Side-chain changes in a nanobody designed against a HEPN domain-containing protein

The target is a HEPN domain-containing protein from Thermoprotei.

Target sequence: MKRVEDWIKQAERDLEEARYAKSGGYYELACFLSQQCAEKAVKGLLQFQGIEKRGHSISHLLTNPPADILQCATFLDKQYTPSRYPDVYYEGAPYEYYTERDADECINCAIRILNWVKGQIK

Starting nanobody (VHH) binder, numbered sequentially along the chain: QVQLVESGGGVVQPGRSLRLSCAASGFTGIILYMGWYRQAPGKQRELVARIYFLSGPTNYADSVKGRFTISRDNSKNTMYLQMNSLKPEDTAVYYCAANIFYPGRRVSDYWGQGTQVTVSS

Predicted structure:
Amino acid sequence: MKRVEDWIKQAERDLEEARYAKSGGYYELACFLSQQCAEKAVKGLLQFQGIEKRGHSISHLLTNPPADILQCATFLDKQYTPSRYPDVYYEGAPYEYYTERDADECINCAIRILNWVKGQIK
Amino acid sequence: QVQLVESGGGVVQPGRSLRLSCAASGFTGIILYMGWYRQAPGKQRELVARIYFLSGPTNYADSVKGRFTISRDNSKNTMYLQMNSLKPEDTAVYYCAANIFYPGRRVSDYWGQGTQVTVSS
Repeated sequence: MKRVEDWIKQAERDLEEARYAKSGGYYELACFLSQQCAEKAVKGLLQFQGIEKRGHSISHLLTNPPADILQCATFLDKQYTPSRYPDVYYEGAPYEYYTERDADECINCAIRILNWVKGQIK
Repeated sequence: QVQLVESGGGVVQPGRSLRLSCAASGFTGIILYMGWYRQAPGKQRELVARIYFLSGPTNYADSVKGRFTISRDNSKNTMYLQMNSLKPEDTAVYYCAANIFYPGRRVSDYWGQGTQVTVSS
């Protein structure tokens, strides 16, 4: 399906952007983009399966995934937060504590989910 | 306040060129991508070109491929659209758009006011 291919292309774009964000030292952004990659990949899978589900929680979009995929999904769910009003405190916000290792873990989880989804769609 | 300021529009004859610019200012976030959209009278707004600011890849509408080139200057938070071989069908208001990530995982879209491009004899 063209729409399935579009979801996967968008996921791959997000992953590439996550790698660039990490290389620039933007570790929180790398994790955010990693979550976006995985979410779009799973939405592509749902489209391929003809399943209608909505939302941003990767773990909730999946039905009985392999344990390692569920672990990655749950971890990446924490990297997405709904928009908040600008009066939310940003001083001491979690983004200041993100490290290169955190970004690596986020990107690796996105890669696992993306590759798994591609295997399910072929 | 985020401001997207377009410039470079005008009236030109078919076959000529224009260069549009859009400068983004007034924010503390990171531009993920910027794009040019256009809207002719009585028609829906359509994507013309998009550029991803971190890595640089571009996307184009089929109707402009080979004629239009989008580029960016990250140091100035500015994108450009070089429009060559202009046709009457390119006549529209051209809008700058930006997608900006703010620390704390908020993403917002912004639009400029638009600049008129008119291609006529």

All structures and binding effects described here are computed predictions rather than measurements.

Trial 1 makes F101L in CDR3 of the starting design, the first template. After this change, the binder is predicted to bind more loosely. Binder F101 rests against target L29 and F32, whereas the leucine variant cannot be placed reliably on the target. Leucine is hydrophobic but smaller and not aromatic, so this patch may need the broad face of a ring. The template is unchanged.

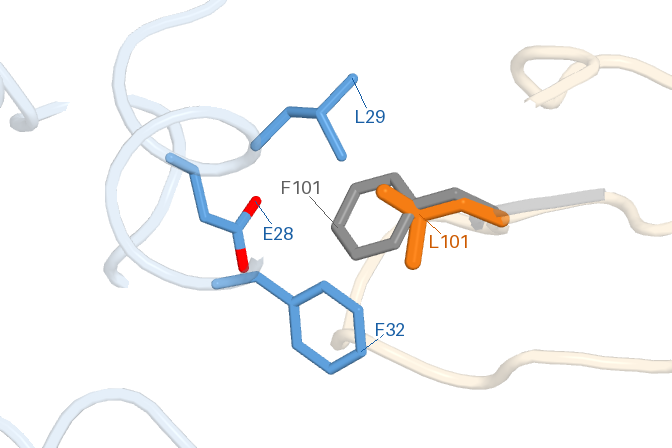
F101L is laid onto the earlier design's pose, with the old side chain gray, the new one orange, and target E28, L29 and F32 blue. Throughout, dashed lines are the polar contacts of just the one model drawn; the discussion ignores those that don't recur across predictions.

Trial 2 makes V107T in CDR3. Set against the template, the variant is predicted to bind more tightly. Threonine, like valine, lies against target F32, while binder P103 loses its contact with target Y95. These contacts do not explain the gain, although a hydroxyl in place of a methyl could suit a partly exposed site while preserving the branched shape. V107T is carried forward in the template.

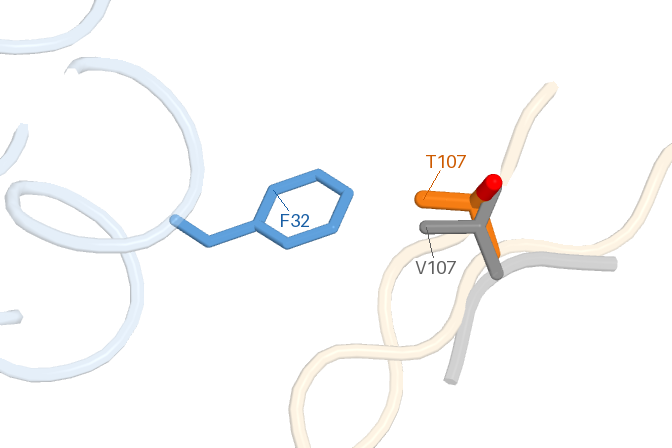
V107T is shown beside target F32.

Trial 3 makes Y52V in CDR2. The modelled interaction loses a great deal of strength against the template. Binder Y52 lies against target R13 and E17, and with valine no dependable binding arrangement emerges. A short, branched side chain probably cannot span these two long, charged residues as the tyrosine ring does. Y52 is kept.

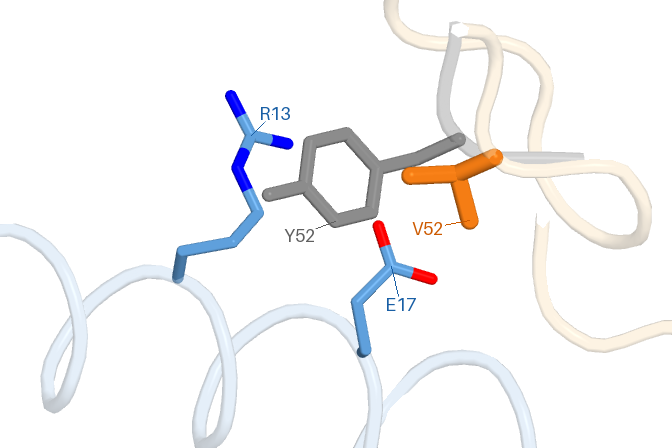
Y52V is shown with target R13 and E17.

Trial 4 makes L54H, also in CDR2. In predicted binding, the variant is severely impaired. Binder L54 sits against target A21, but the histidine variant has no well-defined position on the target. The methyl group of alanine offers a small nonpolar surface, which plausibly suits an aliphatic partner better than a polar ring. The change is dropped.

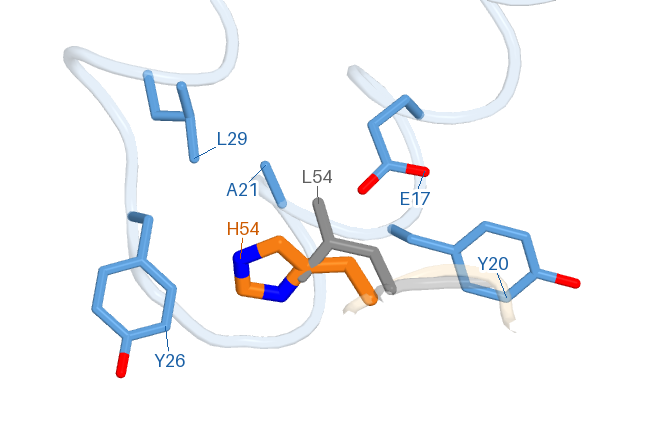
L54H is shown among target E17, Y20, A21, Y26 and L29.

Trial 5 makes L54I. Taken alone, this change is expected to leave the binder less tightly bound than the template. The side chain's contact moves from target A21 to Y20, and binder R105 gains a hydrogen bond between its backbone and that of target T81. Isoleucine matches leucine in size but branches closer to the backbone, which suggests that shape matters here as well as hydrophobicity. The template retains L54.

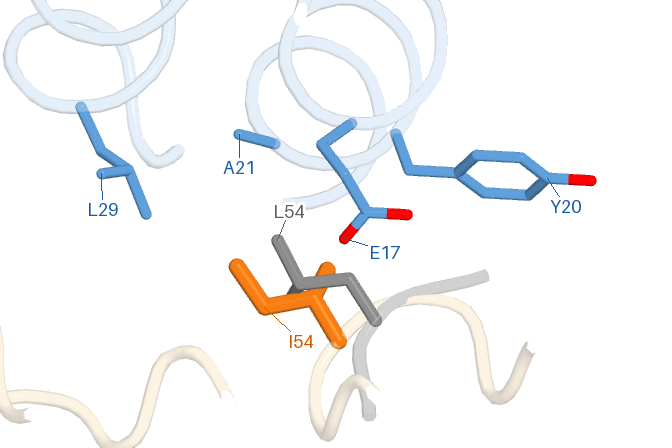
L54I is shown with target E17, Y20, A21 and L29.

Trial 6 assesses L54D, and its computed binding is far weaker than that of the template. Where leucine meets target A21, aspartate yields no trustworthy model of the complex. Burying a carboxylate against a nonpolar surface is costly, and the negative charge of nearby target E17 may add repulsion. The change is not kept.

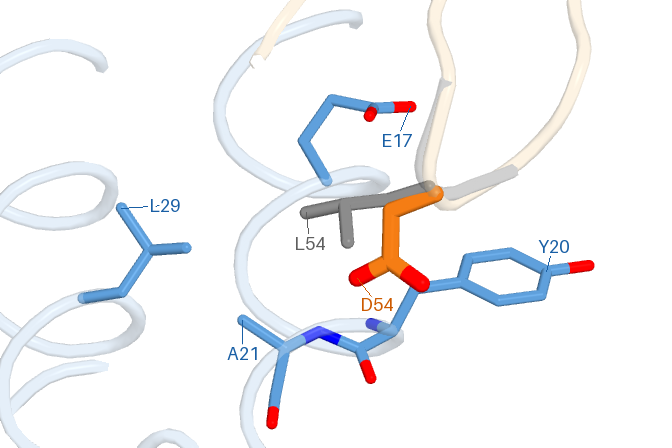
L54D is laid onto the earlier design's pose, beside target E17, Y20, A21 and L29.

Trial 7 makes L32I in CDR1. After this change, the binder is expected to hold the target more loosely. Binder L32 touches target L29, and isoleucine reaches both L29 and L33. Elsewhere, the backbone of binder S55 gains a hydrogen bond to target E17, and binder P103 again meets target Y95. The added contacts do not account for the loss, and they show that touching more of the target need not improve a prediction. L32 stays.

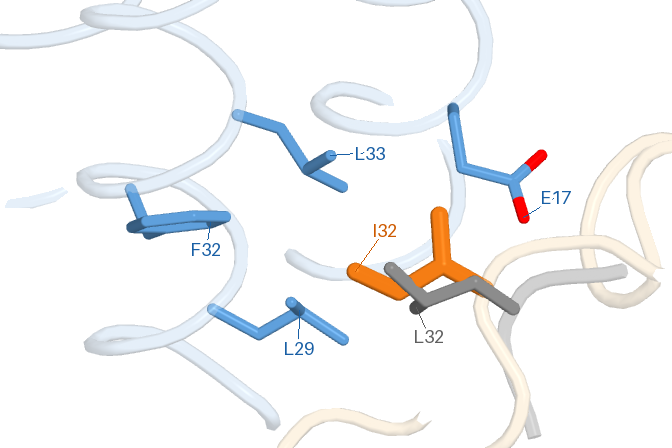
L32I is shown with target E17, L29, F32 and L33.

Trial 8 makes R105V in CDR3. Side by side, variant and template are predicted to bind about equally well. In the template, binder R105 lies along target E28 and Q79 and forms hydrogen bonds to target T81 and Y98. Valine only grazes target T81 and S83, the binder shifts its position, and its P103 regains contact with target Y95. Either the arginine contributes less than its contacts suggest, or the new arrangement compensates for their loss. The template keeps R105.

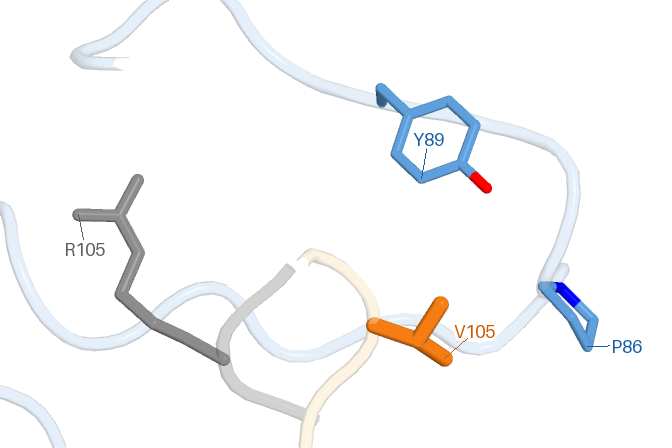
R105V is shown near target P86 and Y89, with the old binder laid onto the new pose.

Trial 9 makes L54F. The predicted interaction falls far short of the template's in strength. The contact between leucine and target A21 gives way to a complex with no reliable geometry. Phenylalanine is nonpolar, so the likely difficulty is fitting its larger, rigid ring into a space that suits leucine. The template is unchanged.

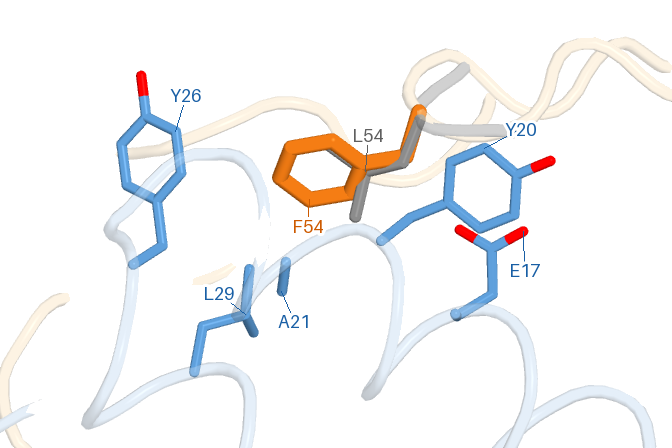
L54F is shown among target E17, Y20, A21, Y26 and L29.

Trial 10 makes F101R. In terms of modelled binding, the variant is greatly impaired. Binder F101 here contacts target E28, L29 and F32, and the arginine variant finds no convincing placement. Although arginine could in principle pair with E28, it would also bring a charge onto the hydrophobic L29 and F32. Together with F101L, this points to a preference for a large nonpolar ring. F101 is kept.

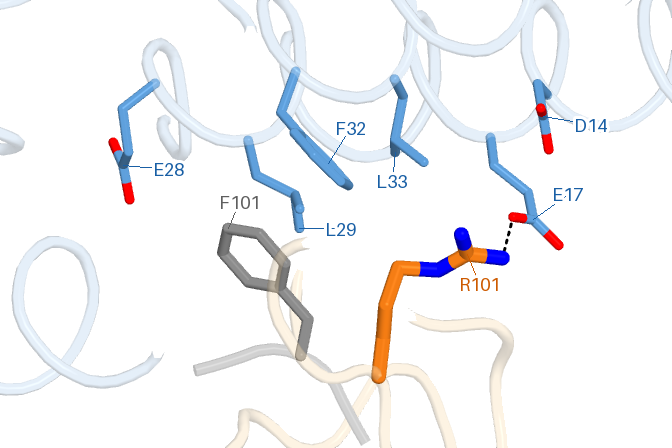
F101R is shown with target residues including E28, L29, F32 and L33.

Trial 11 makes Y52R. On its own, this change is expected to make binding much less tight than in the template. Tyrosine rests on target R13 and E17, whereas the position of the arginine variant is uncertain. Any attraction to E17 may be offset by repulsion from R13, and arginine, like valine, lacks an aromatic face to lay across both. The change is dropped.

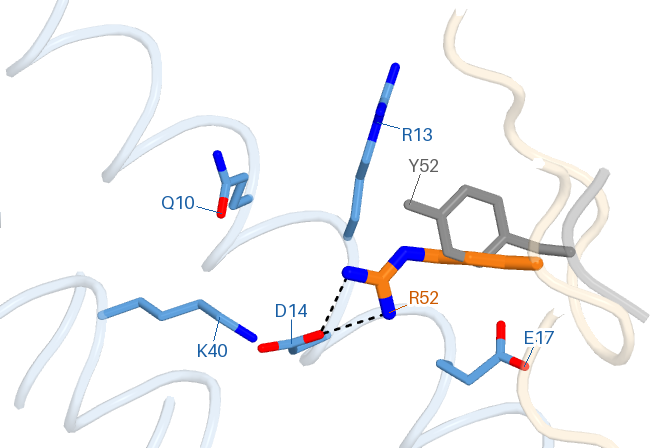
Y52R is shown with target Q10, R13, D14, E17 and K40.

Trial 12 assesses R106G in CDR3, and its predicted binding is stronger than that of the template. Binder R106 touches target S83 in the starting design but has no persistent contact in the present template, and glycine has none either. The gains lie nearby: binder P103 meets target Y95, and the backbone of binder R105 forms a hydrogen bond with that of target S83. Removing a bulky, charged side chain and freeing the backbone may let the loop settle more closely. R106G joins V107T in the template.

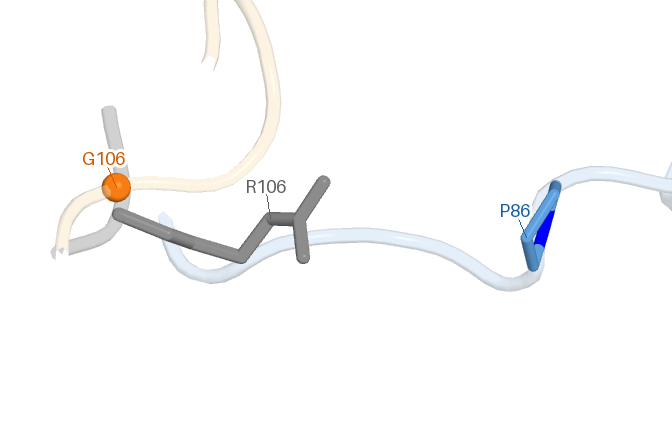
R106G is shown near target P86.

Trial 13 makes F101L again, now on the V107T+R106G template. After this change, the binder is predicted to bind far more loosely. Phenylalanine still lies against target E28, L29 and F32, and the leucine variant again has no dependable placement. The preference for the ring thus appears to persist in the altered CDR3. F101 stays.

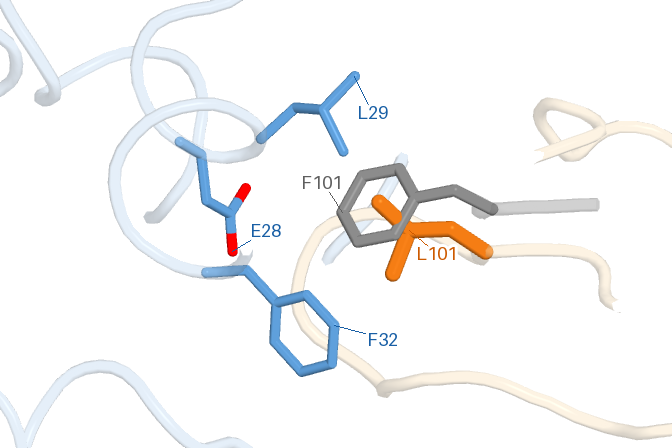
F101L is shown with target E28, L29 and F32.

Trial 14 makes I30W in CDR1. Compared with the template, the variant has much weaker modelled binding. Binder I30 touches both target Y26 and L29, while tryptophan touches only Y26. The backbone hydrogen bond between binder R105 and target S83 also disappears. The bulky indole may fit poorly against these residues and disturb how the rest of the binder sits. I30 is kept.

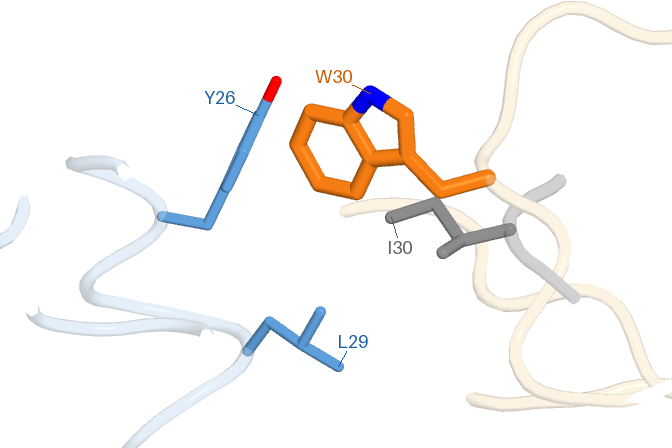
I30W is shown beside target Y26 and L29.

Trial 15 makes P57G in CDR2. The computed interaction gains strength over the template. Binder P57 rests against target R13, which glycine only brushes, so direct contact does not explain the gain. Proline restricts the backbone, and releasing it may help the neighbouring CDR2 residues fit the target helix. P57G is carried forward.

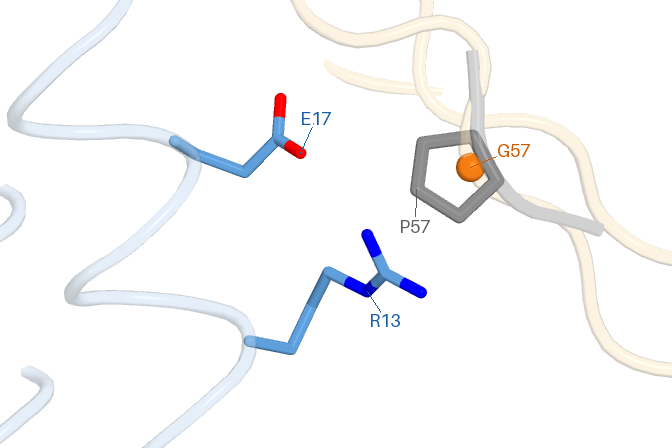
P57G is shown with target R13 and E17.

The best design overall is P57G+R106G+V107T. It is predicted to bind far better than the starting design, with moderate confidence in the modelled interface.

Final sequence: QVQLVESGGGVVQPGRSLRLSCAASGFTGIILYMGWYRQAPGKQRELVARIYFLSGGTNYADSVKGRFTISRDNSKNTMYLQMNSLKPEDTAVYYCAANIFYPGRGTSDYWGQGTQVTVSS

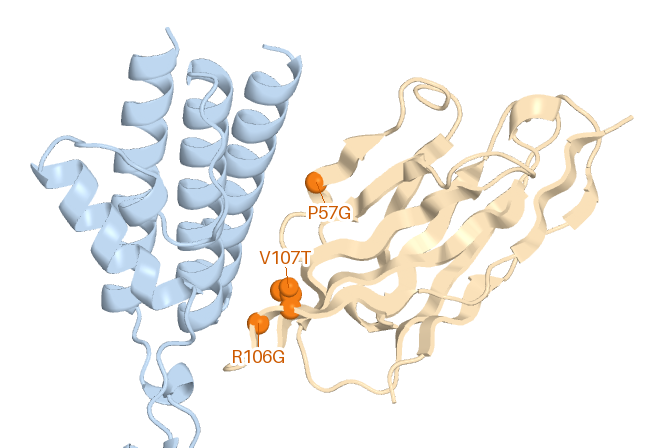
The whole final complex is shown with the target pale blue, the binder pale orange and the side chains that differ from the start as orange spheres.

The predictions favor a binder that covers the target's helical surface with closely fitted aromatic and aliphatic side chains. Binder F101 lies on target E28, L29 and F32, and binder Y52 spans target R13 and E17. At both positions, the ring is preferred to the smaller aliphatic residue tried and to arginine. Against target A21, binder position 54 favors leucine over its isomer, and far more so over histidine, aspartate or phenylalanine. Around target Y26 and L29, binder I30 is preferred to tryptophan and L32 to isoleucine.

In the final model, binder S55 adds hydrogen bonds to target R13 and E17, the backbone of binder G104 bonds to target E28, and binder P103 rests on target Y95, although no trial changes these positions. Binder R105 tolerates valine. The predicted gains come beside the main contacts, from glycine at binder positions 57 and 106 and a small polar threonine at 107. The predictions therefore favor keeping I30, L32, Y52, L54 and F101, avoiding new charge, extra bulk or altered branching at those sites, and using small residues at these neighbouring loop positions.